Tuning a minibinder against a Streptomyces DUF2795 protein

The target is a DUF2795 domain-containing protein from Streptomyces, and the starting design is a helical minibinder of 87 residues that rests against it mainly through its first and third helices. Every structure here is predicted, and every effect on binding is computed from those structures rather than measured.

Target sequence: MGKINNPIELQKALGGVDYPADRDTLVENAKKKGAKEEVVKELSALKKDRFDGPDDVSRAVFGKGG

Starting binder: PSLMERMRLTAEFNERLLDFLIALGRAARNPAREGEAREPVREFREVQARARGVPELQANAREAREVWTATYPGSSTAQRILREAFQ

Along binder helix 1, Asn14 hydrogen-bonds to the backbone of target Asn5 and touches Pro7. A nonpolar strip of Leu17, Leu18, Leu21 and Ile22 covers the target's Pro7, Ile8, Gln11, Arg59, Phe62 and Lys64, and the binder's Glu15 and Asp19 form salt bridges with that lysine. Further along, binder Arg26 hydrogen-bonds to the backbone of target Gly66, and binder Arg29 pairs with target Asp55.

From helix 3, Glu63, Ala64, Val67 and Trp68 meet the target's Ile8, Gln11 and Lys12. In the loop that follows, Tyr72 leans on target Pro54. Each trial alters the best binder so far, called the reference, and is compared with it.

1. The Glu39Ile variant shows essentially unchanged predicted binding. Position 39 lies on binder helix 2, where neither the acidic side chain nor the nonpolar one keeps up any contact with the target, which probably explains the indifference. The starting design remains the reference.

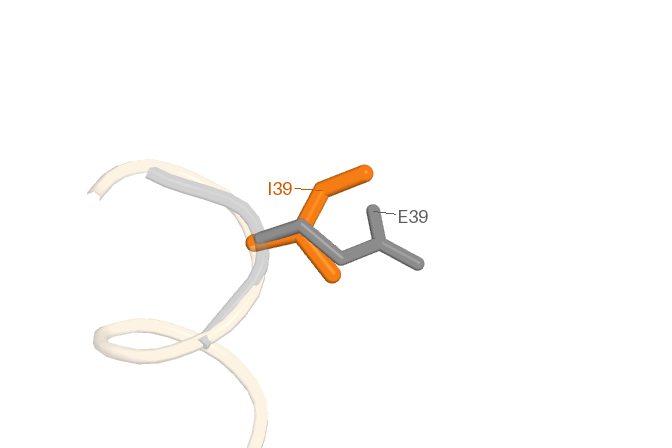
Glu39Ile, with the old side chain in gray and the new one in orange; target residues, blue in close-ups, are too distant to appear here. Dashes in these pictures mark polar contacts in a single prediction; only those that persist from model to model count as bonds in the text.

2. Leu17Tyr in helix 1 likely makes a poorer binder than the reference. Tyrosine lies against target Pro7 and Ile8 just as leucine does, so the contacts alone do not explain the drop. A rigid ring with a polar tip may simply fit this small nonpolar patch less well. Leu17 stays.

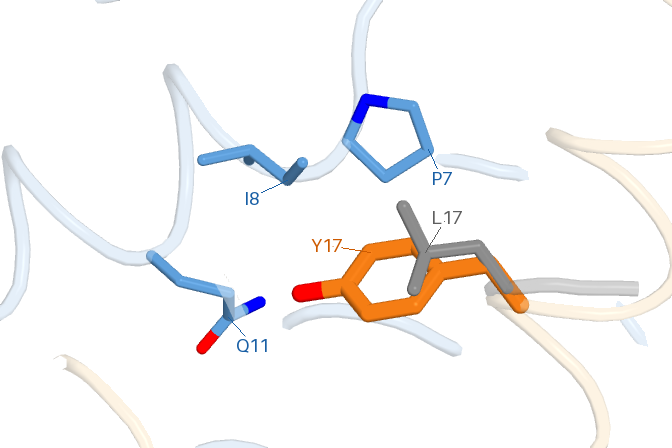
Leu17Tyr beside target Pro7, Ile8 and Gln11.

3. For Tyr72Ser, the computed verdict is a gain. The small serine gives up the loop's contact with target Pro54, and binder Trp68 eases away from Gln11. In exchange, the binder's Ile22, Arg26 and Thr71 pick up target Ser58, Asp55 and Gly15, respectively. Removing the bulky ring may let the rest of the binder settle more favorably. This variant becomes the reference.

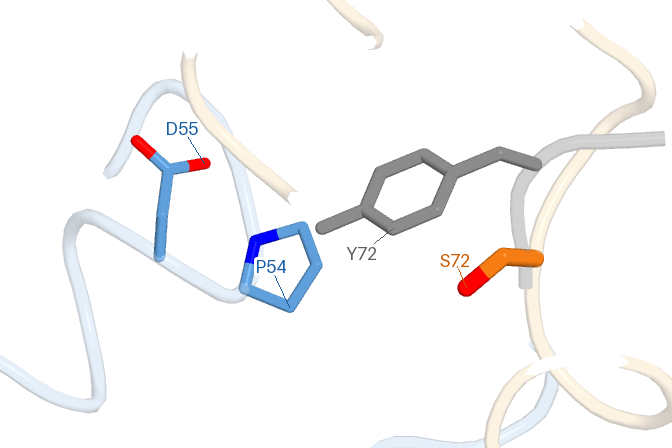
Tyr72Ser, shown with target Pro54 and Asp55.

4. Against the reference, the variant with Val67Ser and Trp68His loses on predicted affinity. Valine on helix 3 fits against target Ile8, Gln11 and Lys12, whereas serine only grazes the last two. Histidine, like the tryptophan before it, hardly reaches Gln11, and binder Thr71 leaves target Gly15. Lost nonpolar bulk is a plausible cause, though the substitutions cannot be judged separately. Neither is kept.

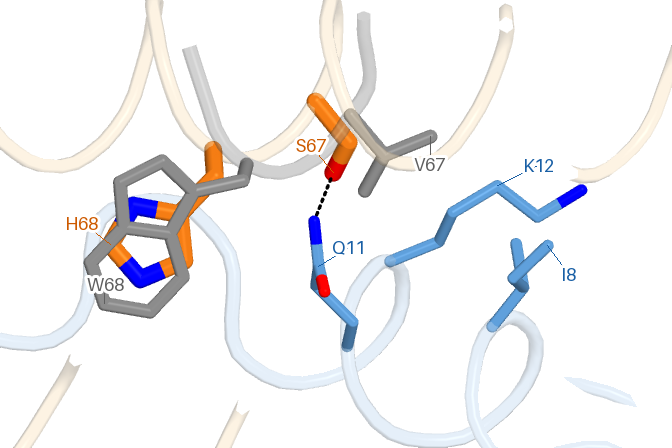
Val67Ser and Trp68His, with target Ile8, Gln11 and Lys12.

5. In the Glu15Arg variant, the modelled interaction is weakened. Reversing this helix 1 charge removes a salt bridge to target Lys64, and the arginine finds no lasting partner. Binder Leu18 also loses Lys64, while Arg26 loses its bond to target Gly66. The glutamate, which is retained, may help hold the target's tail in place.

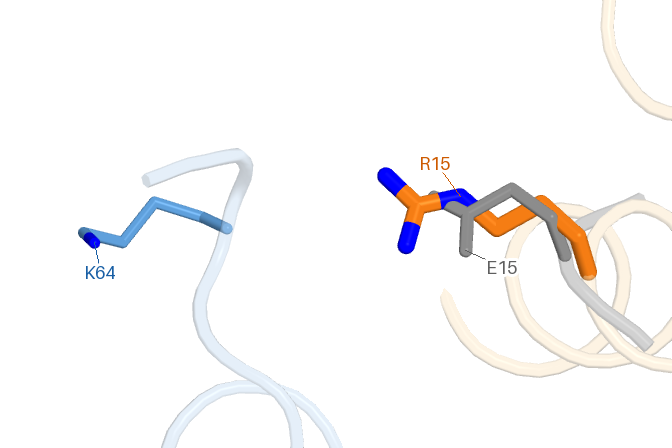
Glu15Arg and the target's Lys64.

6. The Asn14Val variant shows about the same predicted binding as the reference. Valine still touches target Pro7, but its side chain cannot hydrogen-bond to the Asn5 backbone. Meanwhile, target Gln11 trades contact with binder Leu21 for contact with Trp68. The hydrogen bond appears dispensable, but with nothing gained, Asn14 stays.

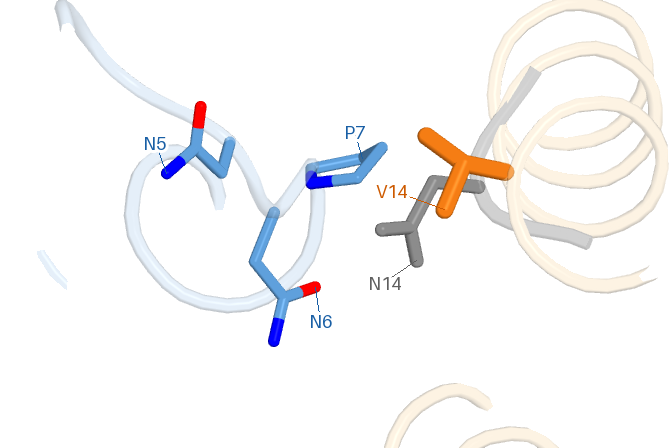
Asn14Val near target Asn5, Asn6 and Pro7.

7. Asn14His together with Ile22Gln likely gives a far poorer binder. Histidine touches target Asn6 and Pro7 without bonding to Asn5. Glutamine abandons isoleucine's place against target Ser58, Arg59 and Lys64 and bonds to the Asp55 backbone. Binder Trp68 gains contacts, including a hydrogen bond to target Gln11, but Arg26 and Arg29 lose their packing against target Asp55 and Asp52. The new hydrogen bonds seem not to repay the lost packing, whichever substitution is responsible, and both are dropped.

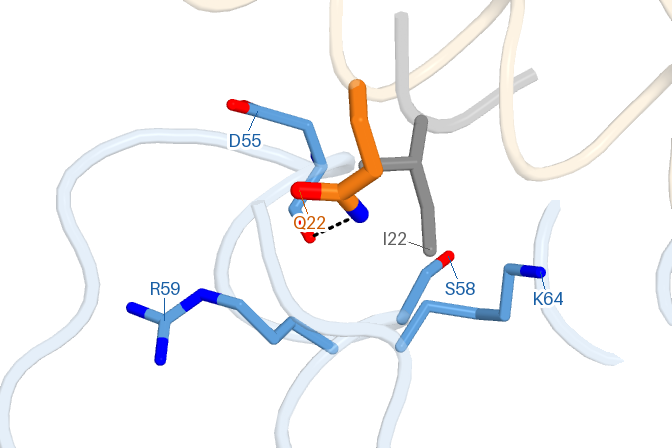
Ile22Gln among target Asp55, Ser58, Arg59 and Lys64.

8. For Arg29His, the computed verdict is a large loss. Arginine reaches from helix 1 across target Asp52 and Gly53 and forms a salt bridge with Asp55. Histidine is shorter and mostly uncharged, so it is probably a poor match for this acidic patch. The variant cannot be placed reliably on the target, leaving its contacts unknown. Arg29 stays.

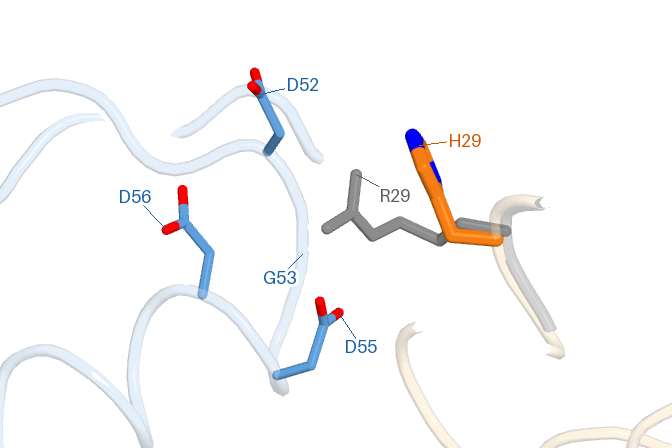
Arg29His laid onto the earlier design's pose, with target Asp52, Gly53, Asp55 and Asp56.

9. Against the reference, Arg26Pro loses on predicted affinity. Proline still touches target Asp55 but reaches neither Arg59 nor the Gly66 backbone. Binder Ile22 and Arg29 also lose target Ser58 and Asp52, although Trp68 gains Pro54. Proline lacks the backbone hydrogen that a helix uses for bonding, so it may distort helix 1 as well. The reference stands.

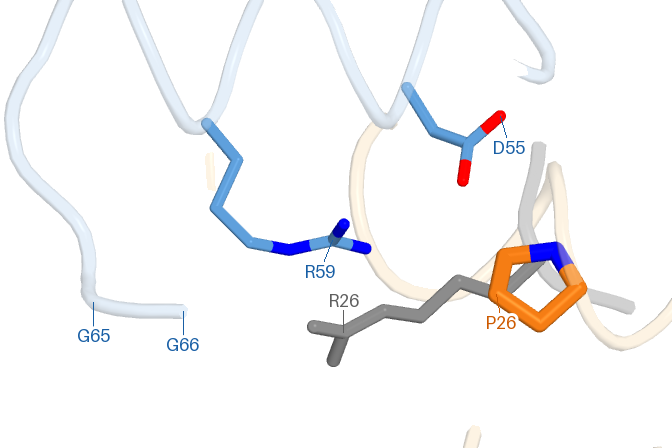
Arg26Pro with target Asp55, Arg59, Gly65 and Gly66.

10. With Asp19Tyr and Arg26Met, the modelled interaction is weakened. Tyrosine rests against target Lys64 but cannot replace aspartate's salt bridge, and the bridge from binder Glu15 disappears too. Methionine only brushes target Asp55 and Arg59 and makes no bond to Gly66. Either loss of polar contact could account for the result, and the pair is discarded.

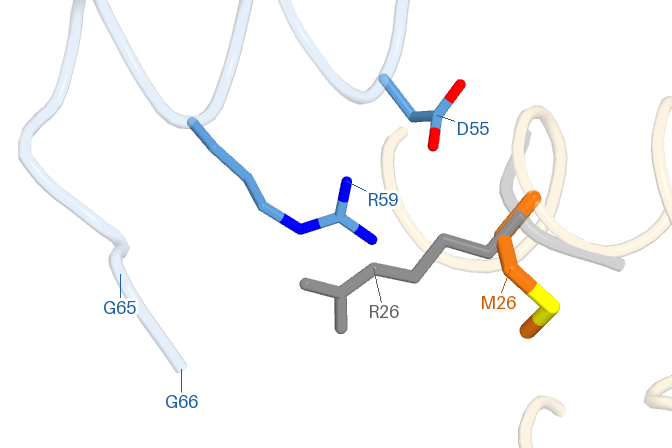
Arg26Met alongside target Asp55, Arg59, Gly65 and Gly66.

11. The variant combining Leu18Met and Glu63Tyr shows sharply reduced predicted binding. In the reference, Leu18 nestles among target Pro7, Phe62 and Lys64, while Glu63 touches target Ile8 and pairs with Lys12. Methionine changes the shape at one site and tyrosine removes the charge at the other, but the modelled complex is too uncertain to show what happens at either. Neither is carried forward.

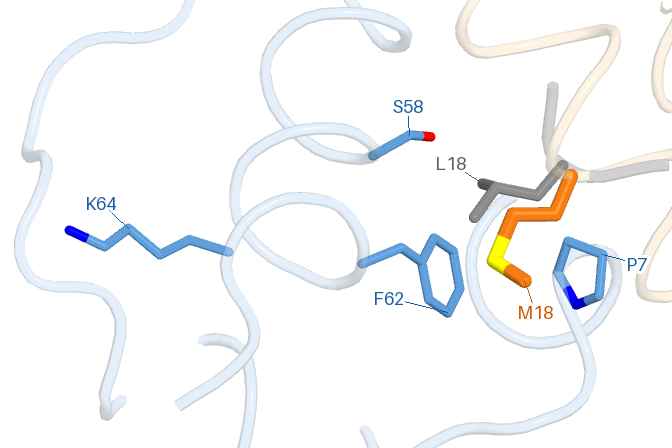
Leu18Met with target Pro7, Ser58, Phe62 and Lys64.

12. Trp68Leu together with Thr77Val likely makes a far better binder. Where tryptophan only skims target Gln11, leucine packs against both Ile8 and Gln11. Binder Leu21 also gains target Pro7, though Thr71 leaves Gly15 and Glu63 comes near the target's similarly charged Glu9. Position 77, on helix 4, has no stable target contact before or after. A closer fit at 68 is the visible explanation, but Val77 could contribute through the binder's own fold. Both join Ser72 in the new reference.

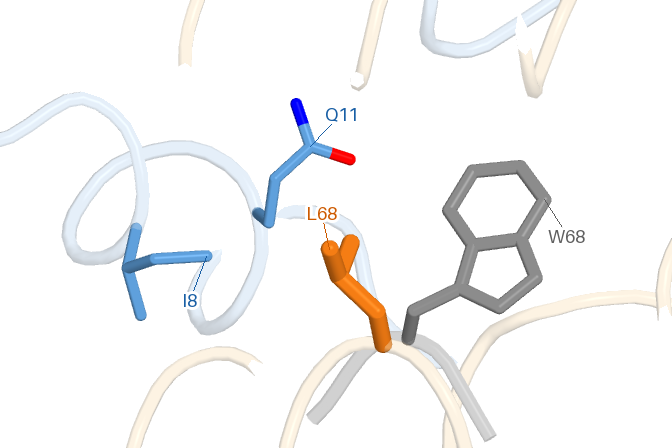
Trp68Leu next to target Ile8 and Gln11.

13. For Val67Thr, the computed verdict is neutral. Threonine has nearly the same branched shape as valine and keeps the contacts with target Ile8, Gln11 and Lys12. Taken with serine's weak contacts in trial 4, this suggests that shape matters more here than a strictly nonpolar surface. The reference keeps valine.

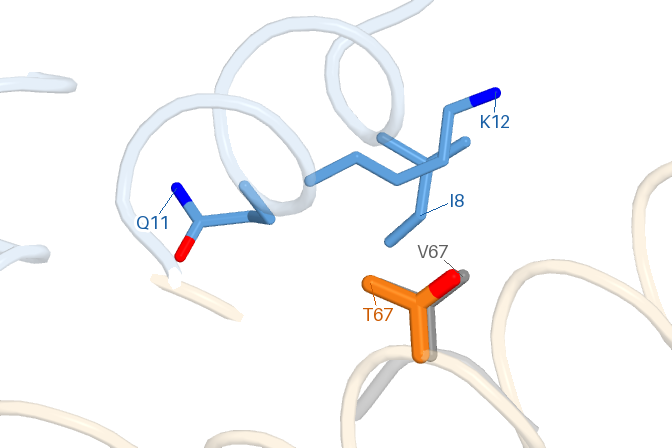
Val67Thr facing target Ile8, Gln11 and Lys12.

14. Against the reference, Ile22Lys loses heavily on predicted affinity. Isoleucine lies against target Arg59 and Lys64, whose long hydrocarbon stems can accept a nonpolar neighbor. Lysine, probably repelled by their positive tips, makes only a glancing contact with target Asp55. Binder Glu15 and Leu18 lose Lys64 as well, and Leu21 loses target Pro7. Ile22 stays.

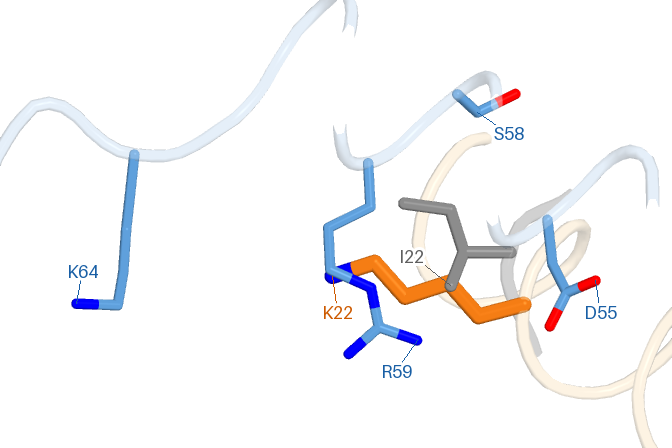
Ile22Lys with target Asp55, Ser58, Arg59 and Lys64.

15. When Arg26Pro is made in the current reference, the modelled interaction is greatly weakened. As in trial 9, proline keeps only target Asp55, and binder Arg29 slips off Asp52. This time Leu18 also loses target Pro7. Changes on both sides of the proline are consistent with a disturbed helix, and it is again rejected.

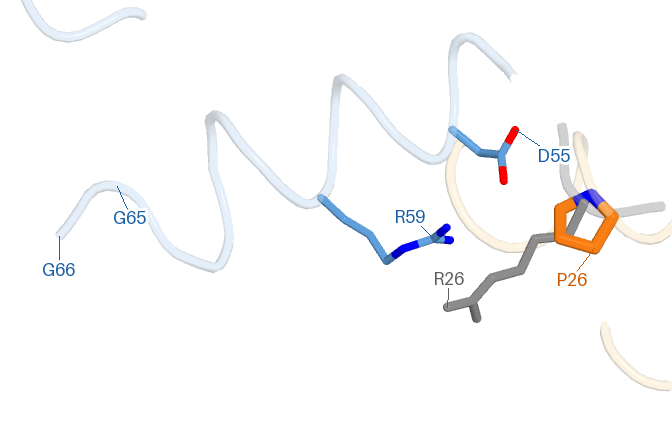
Arg26Pro, shown against target Asp55, Arg59, Gly65 and Gly66.

16. The Arg26Gln variant shows roughly unchanged predicted binding. Glutamine gives up the bond to target Gly66 but stays against Asp55 and hydrogen-bonds to Arg59, where arginine had set one positive charge beside another. These effects may cancel, which suggests that position 26 does not need a charge. The reference retains arginine.

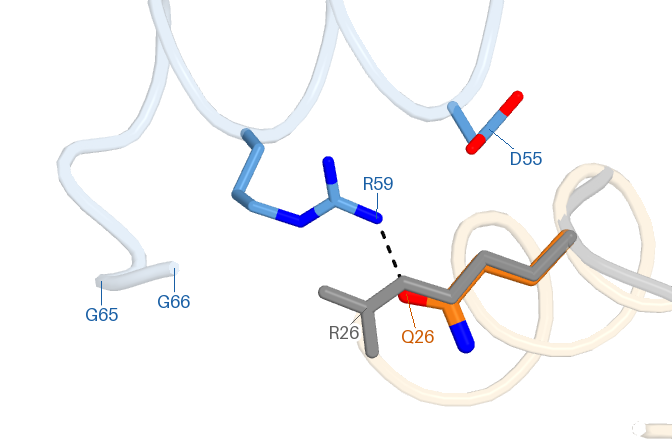
Arg26Gln near target Asp55, Arg59, Gly65 and Gly66.

17. Arg26Pro combined with Ala64Leu likely gives a far poorer binder. On helix 3, leucine adds target Gln11 to alanine's contact with Ile8, and binder Asn60 reaches Ile8 too. On helix 1, proline scarcely meets target Asp55, Leu18 and Leu21 lose target Pro7, and Arg29 loses Asp52. Proline alone already causes a large drop, so this says little about Leu64. Neither is kept.

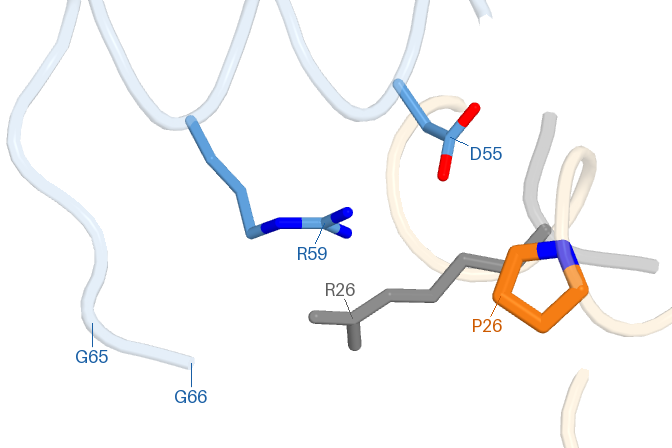
Arg26Pro and the target's Asp55, Arg59, Gly65 and Gly66.

18. For Leu68Ala, the computed verdict is a loss. Alanine is too short to maintain leucine's contacts with target Ile8 and Gln11, and the binder's Leu21 and Val67 come away from Pro7 and Ile8. This single substitution shows that Leu68 contributes in the model, apparently by filling space against the target, so it stays.

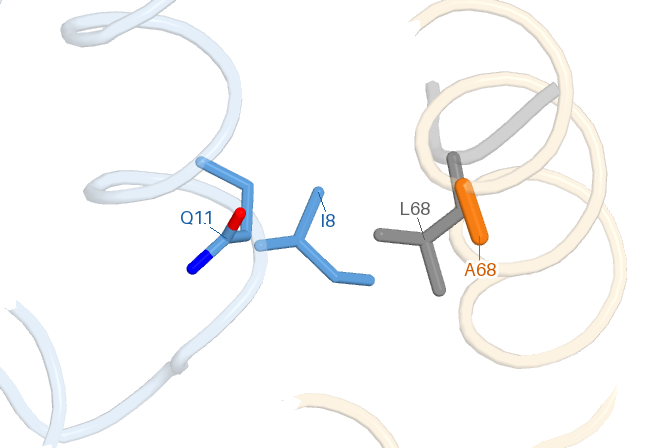
Leu68Ala with target Ile8 and Gln11.

19. With Arg26Glu and Leu68Phe, the modelled interaction is greatly weakened. Glutamate gains a salt bridge to target Arg59 but sits beside the negative Asp55 and loses the Gly66 bond. Phenylalanine keeps target Ile8 and Gln11, and binder Thr71 now bonds to Gln11, yet Asn14 and Leu21 both lose target Pro7. Charge repulsion, an oversized ring or both could be responsible. The reference is unchanged.

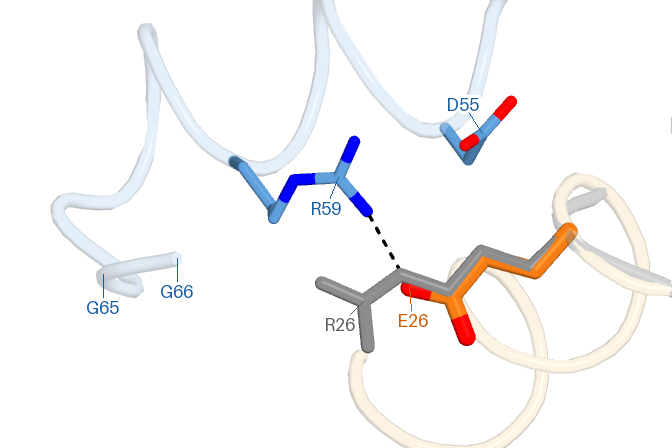
Arg26Glu beside target Asp55, Arg59, Gly65 and Gly66.

The best design overall comes from trial 12 and carries Trp68Leu, Tyr72Ser and Thr77Val. It is predicted to bind far better than the starting design, and its interface is modelled with confidence.

Final binder: PSLMERMRLTAEFNERLLDFLIALGRAARNPAREGEAREPVREFREVQARARGVPELQANAREAREVLTATSPGSSVAQRILREAFQ

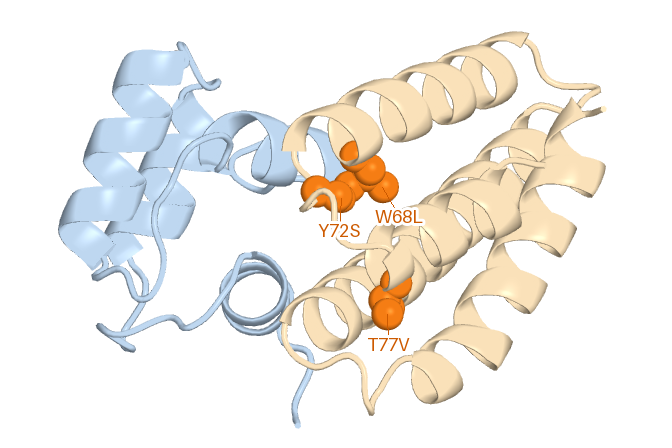
The final complex, with the target in pale blue, the binder in pale orange and the side chains changed by Trp68Leu, Tyr72Ser and Thr77Val as orange spheres.

The predictions favor a binder that covers the target's Pro7, Ile8 and Gln11 with medium-sized aliphatic side chains. Binder Leu17, Leu18, Leu21, Val67 and Leu68 supply most of this surface, with Ala64 alongside. Leucine does better than tyrosine at 17 and better than alanine at 68, while 67 accepts either valine or threonine. In the loop, a small serine at 72 is preferred to tyrosine, even though it gives up a contact.

Around that surface, the predictions favor complementary charges: acidic residues at binder positions 15 and 19 for target Lys64, glutamate at 63 for target Lys12, and arginine at 29 for target Asp52 and Asp55. The evidence is firmest at 15 and 29, which are each changed alone. Binder position 22 does best with nonpolar isoleucine against target Arg59 and Lys64, and 26 suits a long hydrogen-bond donor, either arginine or glutamine. Position 14 tolerates valine in place of asparagine.

The changes to avoid in the binder are a positive charge at 15 or 22, proline at 26 and histidine at 29. Aromatic rings at 68 and a negative charge at 26 also look unfavorable, though that evidence comes only from paired substitutions.